The surface that this binder covers on the small subunit of nitrite reductase (NADH) from Actinomycetes is built around an exposed β-strand. The strand offers free backbone groups and a patch of nonpolar side chains, with arginines standing on either side. The binder is a 90-residue miniprotein. All structures here are modelled, and the effects on binding are estimates that no experiment has tested.

Target sequence: MTVLHEPPPAAPPGTPPGEDTAPRWTPVCAYTDLLPERGVCALVGRHQIALFRTFDGELFAIGNHDPFSGAQVLSRGIVGTRGGSPVVISPMHRQTFSLATGACLDDPAVAVPTYPVRLSGGAVEVGAP

Starting binder: NKNKRKRIILKGENGLIIIAIINEEVDEEELINIIEALKGIADSEEEFKKLIEKIIKLLKKIDEKLAERFEKVFEKYMKKLEEEKEKEKQ

Here is the predicted structure of the unmutated complex.
């Protein structure tokens, strides 16, 4: 059972160590608006972002575009784990993408973008350029 | 504050959620992205059209001209989709 009152730790903030960029943080929703293991689609500027809260309460953001189908559907995907790492399975052709890296586990030449995500004062914020 | 971004939340009948961060300065590509996201979460063409009607109502609360622009973009999108269906029948 996941401890519900603990948001993702600040230890992976939206800006990883060693990165020189300061993303523009956009508040998208309350943390409580996200259901565990369910994606939502966030549209911020020209970025269509699939935003996920895992069973353990971690936050991930990847591009919503499924490069295999051409459809904006990854937020509808099934969240799971592979080798202990969080993944999403596309509803169209069932390719699997790492939520942490965006890499397709079925085709190493394919990846989707990732976006920084953080929890700030109960709000989920996504970093998009 | 017309230039401040507004948050629009749309929920499909299957419980899938779209959150759009938008203002009156949004461009056509952003509007197309919204339409495609709504198409992606809808389980049927009827649900898709209901979601489109709902977002038009929400956009009118922000800016009526923005809602009119969205309607024009949606009409162009549907016309292009219709033309592609006709080509596939051939």
């Amino acid at each position: 059972m996941t401890v519900l009152h603990e948001p993702p730790p600040a230890a992976p903030p939206g800006t990883p160590p060693g990165e020189d960029t300061a993303p523009r943080w956009t508040p998208v929703c309350a943390y409580t608006d996200l259901l565990p293991e369910r994606g939502v689609c966030a549209l911020v500027g020209r970025h269509q972002i699939a935003l996920f809260r895992t069973f353990d309460g971690e936050l991930f953001a990847i591009g919503n575009h499924d490069p295999f189908s051409g459809a904006q559907v990854l937020s509808r995907g099934i969240v799971g784990t592979r080798g202990g790492s969080p993944v999403v399975i596309s509803p169209m052709h069932r390719q699997t993408f790492s939520l942490a890296t965006g890499a397709c586990l079925d085709d190493p030449a394919v990846a989707v973008p990732t976006y920084p995500v953080r929890l700030s004062g109960g709000a989920v914020e996504v970093g998009a350029p | 504050n017309k230039n401040k971004r507004k948050r629009i939340i749309l929920k499909g009948e299957n419980g899938l959620i779209i959150i759009a961060i938008i203002n009156e300065e949004v461009d056509e590509e952003e509007l197309i992205n919204i339409i495609e996201a709504l198409k992606g979460i809808a389980d049927s063409e009827e649900e898709f059209k209901k979601l489109i009607e709902k977002i038009i109502k929400l956009l009118k609360k922000i800016d009526e001209k923005l809602a009119e622009r969205f309607e024009k973009v949606f009409e162009k999108y549907m016309k292009k989709l219709e033309e592609e269906k006709e080509k596939e029948k051939q």

At the start, the binder's second strand pairs with the target strand, with binder I17, I19 and I21 making backbone hydrogen bonds to target C41 and L43. The binder's first helix lies alongside, so that binder I18, A20, I34 and A37 surround target L43. At the edges, binder D27 and E29 form salt bridges with target R46, and binder D43 forms one with target R76. This sequence is the current lead, and every replacement below is made in the binder.

We first assess A37Y, which is predicted to bind far less strongly than the current lead. A37 sits in the first helix with its methyl group against target L43, and with tyrosine there the binder has no reliable placement on the target. The likely reason is that an aromatic ring needs more room than this gap provides.

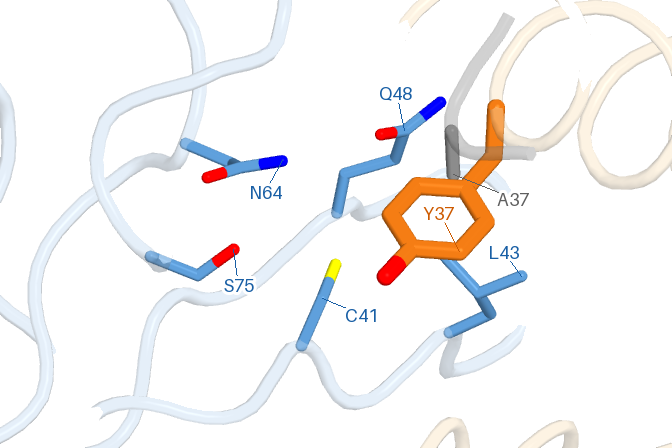
A37Y is shown with the old side chain in gray, the new one in orange, and target C41, L43, Q48, N64 and S75 in blue. The close-ups each come from a single predicted structure, whose polar contacts are dashed; the discussion ignores those that don't recur across predictions.

The G40R design engages the target less strongly than the current lead in the model. Binder G40, further along the helix, hydrogen-bonds to target R76 through its backbone, whereas the variant has no well-defined bound position. A long, positive side chain may crowd this spot or repel the target's arginine.

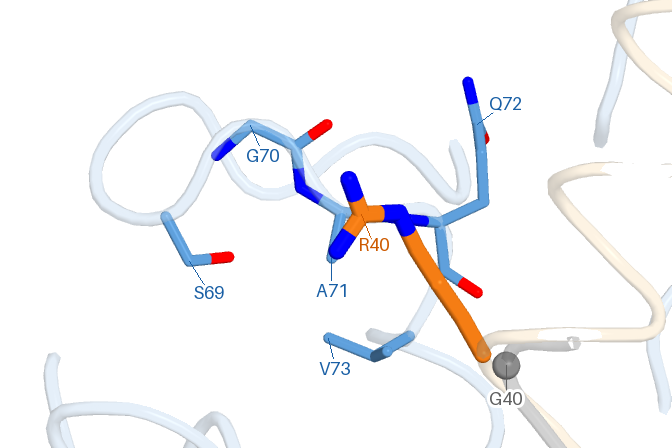
G40R, laid onto the earlier design's pose, is shown with target S69, G70, A71, Q72 and V73.

We try A37V, and predicted binding holds about steady. Valine keeps alanine's contact with target L43 and also reaches target C41, Q48 and Q72. Elsewhere, binder N33 settles against target Q48, while binder L16 leaves target R76. Position 37 evidently accepts a modest increase in size, but added contacts need not bring a net gain. Alanine stays.

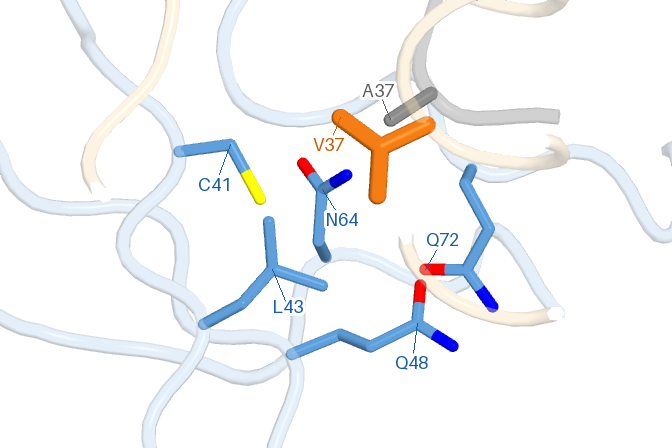
A37V is shown with target C41, L43, Q48, N64 and Q72.

For E30D, the prediction is much weaker binding than the current lead's. E30, in the first helix, lies against the target loop at G45 and R46, and with aspartate no convincing complex emerges. Both residues are negative, but aspartate is one methylene shorter and less suited to a helix, so reach or helix stability probably matters here.

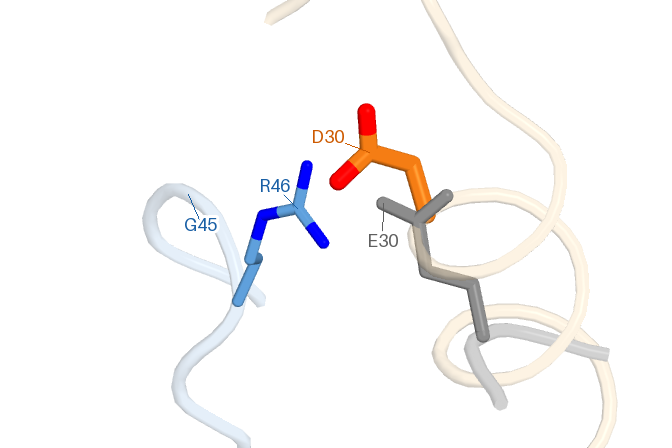
E30D is shown beside target G45 and R46.

The R7K+I19V design is expected to engage the target less strongly than the current lead. R7, in the binder's first strand, rests on target V28 and hydrogen-bonds to its backbone, while the side chain of binder I19 covers target V28 and C29. The variant cannot be placed with confidence. Both replacements shorten a contacting side chain, and we cannot tell which is responsible.

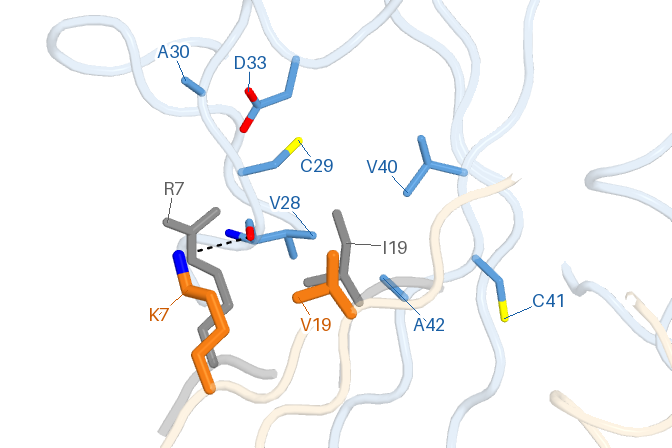
R7K+I19V is shown with target residues including V28, C29 and C41.

We try L16Y, and modelled binding rises sharply. Leucine, near the start of the second strand, touches target R76, and tyrosine lies against both target R38 and R76. Binder E29 also packs against target R46 now. An aromatic ring suits arginine neighbours because its face can attract their flat, positive guanidinium groups, which plausibly explains the gain. This design becomes the current lead.

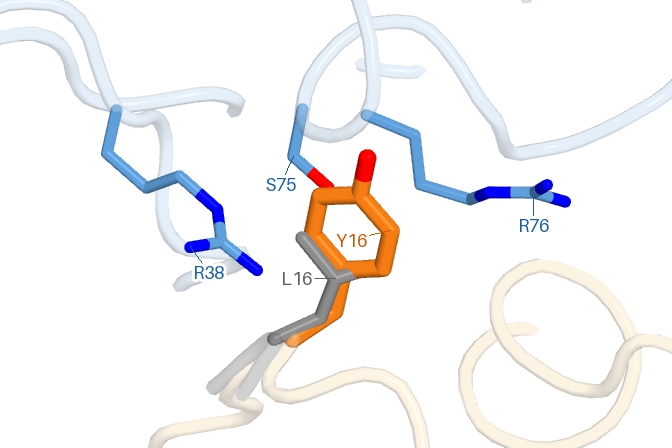
L16Y is shown with target R38, S75 and R76.

Assessing G15D, we find predicted binding about as strong as the current lead's. Binder G15, next to the new tyrosine, only grazes target R38. Aspartate gains a hydrogen bond involving the backbone with that arginine, but binder Y16 loses its contact with it. The two effects may cancel, and the replacement is not kept.

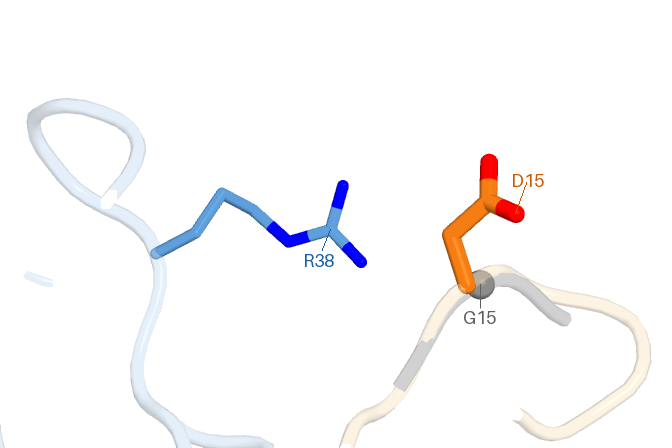
G15D is shown beside target R38.

The I18V design is computed to engage the target more strongly than the current lead. In the pairing strand, isoleucine contacts target L43, whereas valine contacts both target C41 and L43. Valine keeps the β-branching that favors a strand, and being one carbon smaller may let it nest more neatly. The current lead now carries L16Y+I18V.

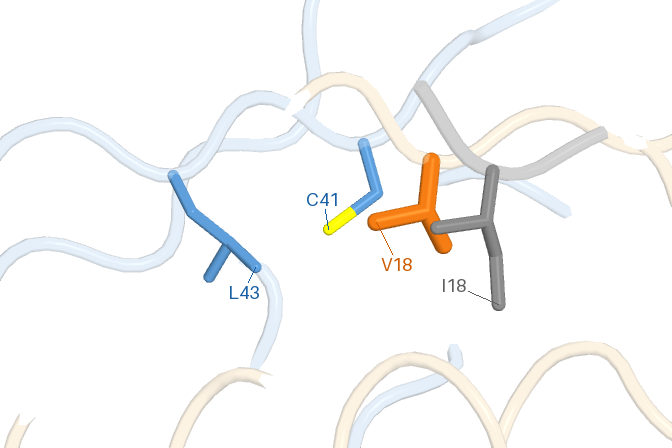
I18V is shown with target C41 and L43.

We try G15D again on this new background, and predicted binding is essentially unchanged. Once more a glancing contact with target R38 becomes a backbone hydrogen bond. At the edge of an interface, such a bond may gain little over bonding to water. Glycine stays.

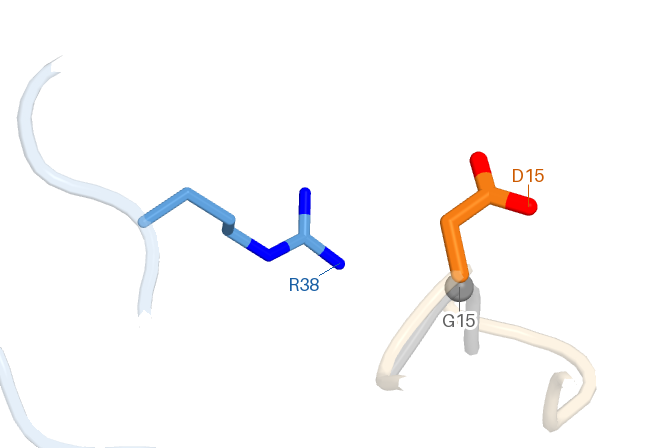
G15D, on the background containing V18, is shown beside target R38.

For N14R+I35V, binding is predicted to be stronger than the current lead's. Binder N14, in a loop, has a backbone hydrogen bond with target R38, which the new arginine hardly touches. Position 35, in the first helix, makes no lasting target contact before or after. The new contacts come from its neighbours: binder N33 trades its backbone hydrogen bond with target Q48 for a side-chain bond and packing, and binder E36 also bonds to Q48. The helix may have settled differently, though neither replacement can be credited alone. Both are carried into the current lead.

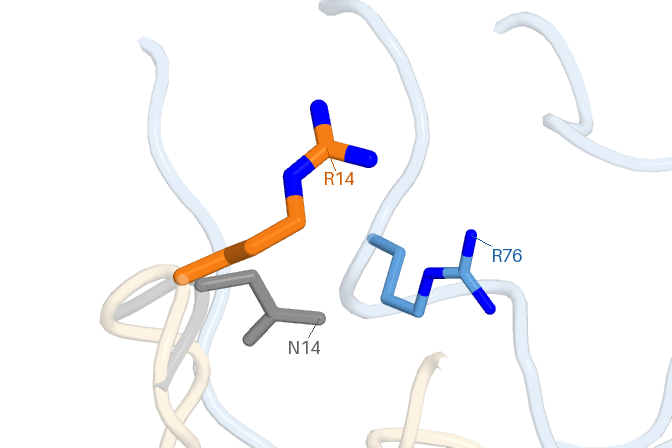
N14R is shown with target R76.

The S44T design engages the target about as strongly as the current lead in the model. Neither serine nor threonine makes a persistent target contact from this binder loop, so an added methyl group presumably has little to act on. Serine is retained.

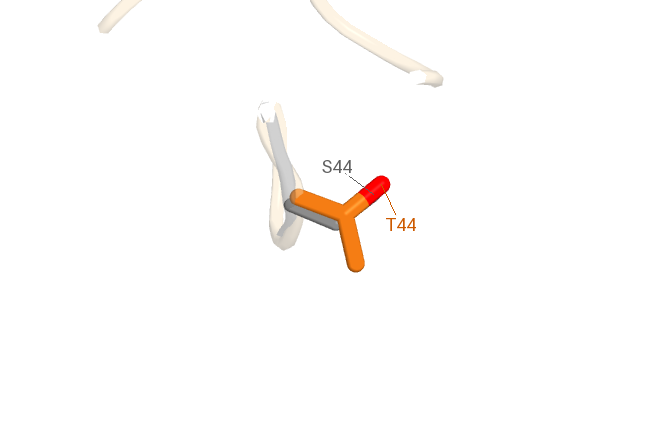
S44T is shown, with no target residue close enough to draw.

We try I22V, and computed binding drops. Position 22 of the second strand has no stable contact with the target in either form, yet its surroundings change. Binder I21 moves from target T26 to V28, binder A20 leaves target L43, and binder R5 loses a hydrogen bond to target T26. Isoleucine probably helps hold this end of the strand in position, and it stays.

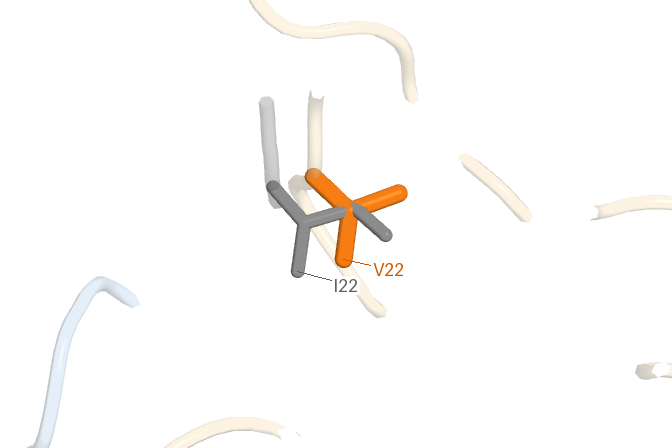
I22V is shown, with no target residue within drawing range.

When Y16Q+K50E is assessed, it is predicted to bind less strongly than the current lead. Glutamine still lies against target R76, as tyrosine does, and position 50 in the binder's second helix has no regular target contact with either charge. Losing the aromatic ring is a reasonable explanation, but the charge reversal could also contribute.

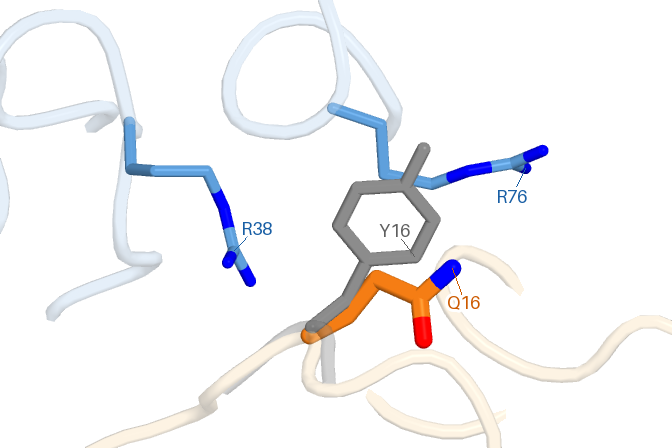
Y16Q is shown with target R38 and R76.

The Y16Q+I17K design is modelled to engage the target less strongly than the current lead. Here glutamine only brushes target R76. Lysine preserves isoleucine's backbone bond to target C41 and its contact with target V40, but binder V18 loses its hold on C41. The shared Y16Q in these two designs points toward the tyrosine, although neither tests it alone.

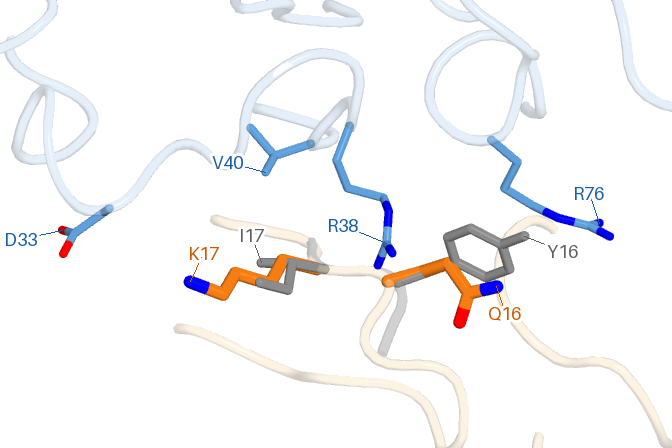
Y16Q+I17K is shown with target D33, R38, V40 and R76.

We try V18L, and binding holds roughly steady in the model. Leucine contacts target C41 and L43 as valine does, but the binder shifts. Its R7 picks up target E6, through a salt bridge and backbone pairing, and also target P8. Meanwhile binder R5, Y16 and I17 lose side-chain contacts with target T26, R76 and V40, respectively. Gains and losses appear to balance, and valine is kept.

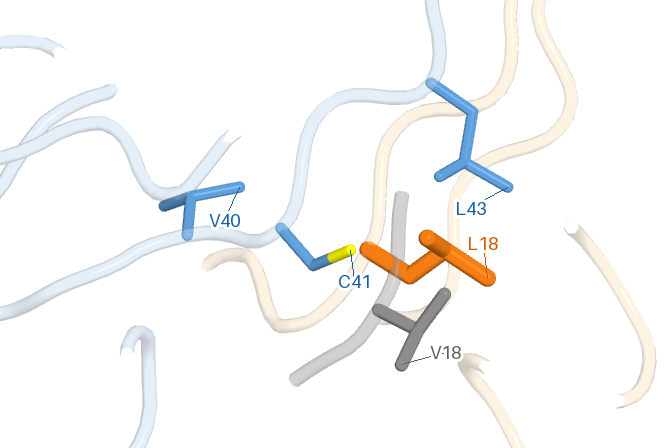
V18L is shown with target V40, C41 and L43.

For I34A, predicted binding is far weaker than the current lead's. I34 reaches from the first helix onto target L43, and the alanine variant finds no dependable bound arrangement. Removing three carbons probably leaves a cavity in the nonpolar cluster around that leucine.

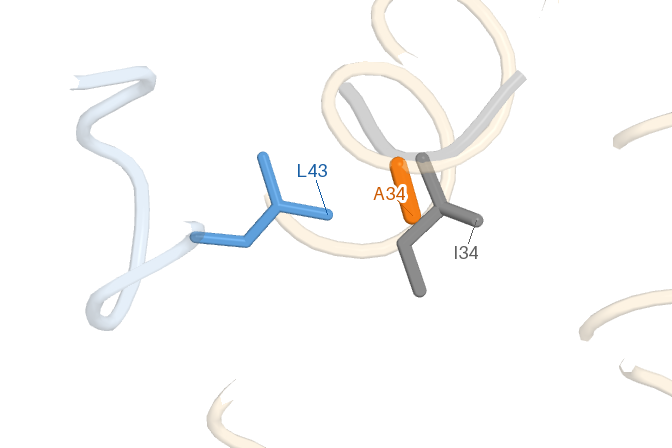
I34A is shown beside target L43.

The L66P design is expected to engage the target less strongly than the current lead. Position 66, in the binder's third helix, makes no sustained target contact with either residue, so the contacts do not explain the result. Proline lacks the backbone NH that a helix uses for hydrogen bonding and may disturb the binder's fold.

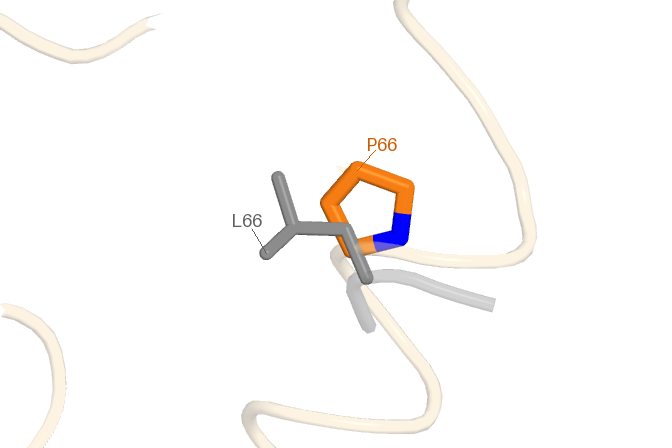
L66P is shown, with no target residue near enough to include.

We try G15E, and predicted binding drops steeply. Glycine's faint contact with target R38 disappears, binder V18 leaves target C41, and binder E36 loses its hydrogen bond to target Q48, although binder N33 regains a backbone bond there. Since aspartate is tolerated on earlier backgrounds, negative charge alone is an unlikely cause. The longer side chain, or its setting beside binder R14, may unsettle the fit.

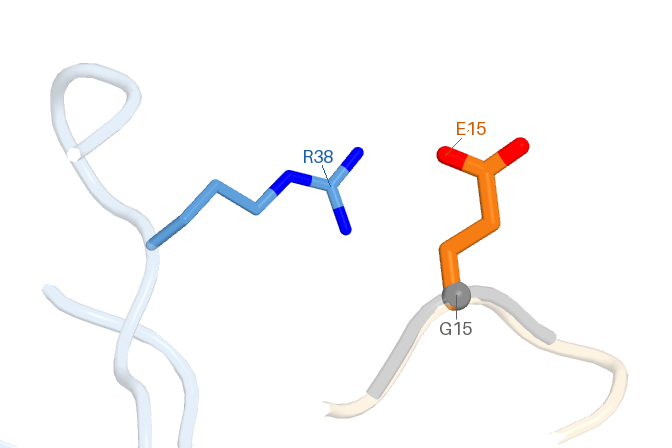
G15E is shown beside target R38.

Assessing V18K, we find much weaker modelled binding than for the current lead. Valine sits against target C41 and L43, and with lysine the binder has no credible position on the target. Burying a charge among nonpolar groups costs it its surrounding water, which probably explains why this site accepts isoleucine, valine and leucine but not lysine.

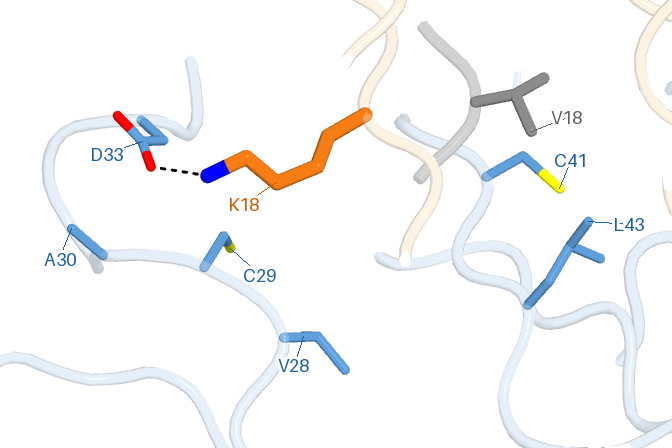
V18K is shown with target residues including V28, C29, C41 and L43.

The best design overall carries N14R+L16Y+I18V+I35V. It is predicted to bind far more strongly than the starting binder, and its interface is modelled with confidence.

Final binder: NKNKRKRIILKGERGYIVIAIINEEVDEEELINIVEALKGIADSEEEFKKLIEKIIKLLKKIDEKLAERFEKVFEKYMKKLEEEKEKEKQ

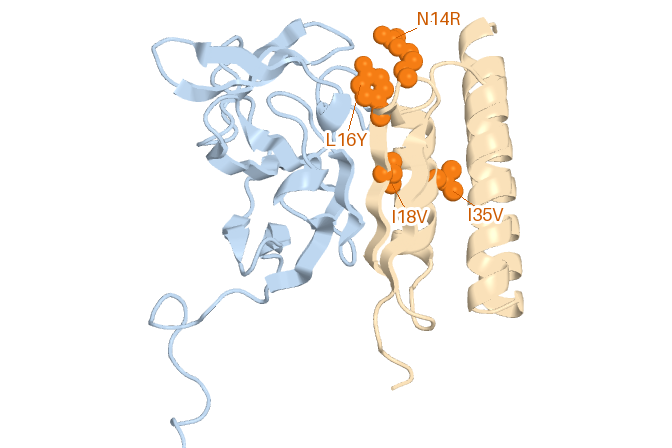
The whole final complex is shown with the target in pale blue, the binder in pale orange, and side chains that differ from the start as orange spheres.

For this target, the predictions favor a binder strand that pairs with target C41 and L43 through positions 17, 19 and 21, together with a closely fitted nonpolar cluster around target L43. In the binder, that cluster does well with valine at 18 (leucine is comparable), alanine at 20, a full-sized isoleucine at 34, and a small residue such as alanine or valine at 37.

Around this core, the predictions favor tyrosine at binder position 16 against target R76, glycine at 40, and glutamate at 30 against target G45 and R46. The best model also has binder D27 and E29 pairing with target R46, binder N33 and E36 bonding to target Q48, and binder R5 and R7 bonding to target T26 and V28. The binder changes to avoid are large side chains like tyrosine at 37 or arginine at 40, lysine at 18, glutamate at 15, and shortening at 30 or 34. Away from direct contact, the predictions favor keeping isoleucine at 22 and keeping proline out of the third helix at 66.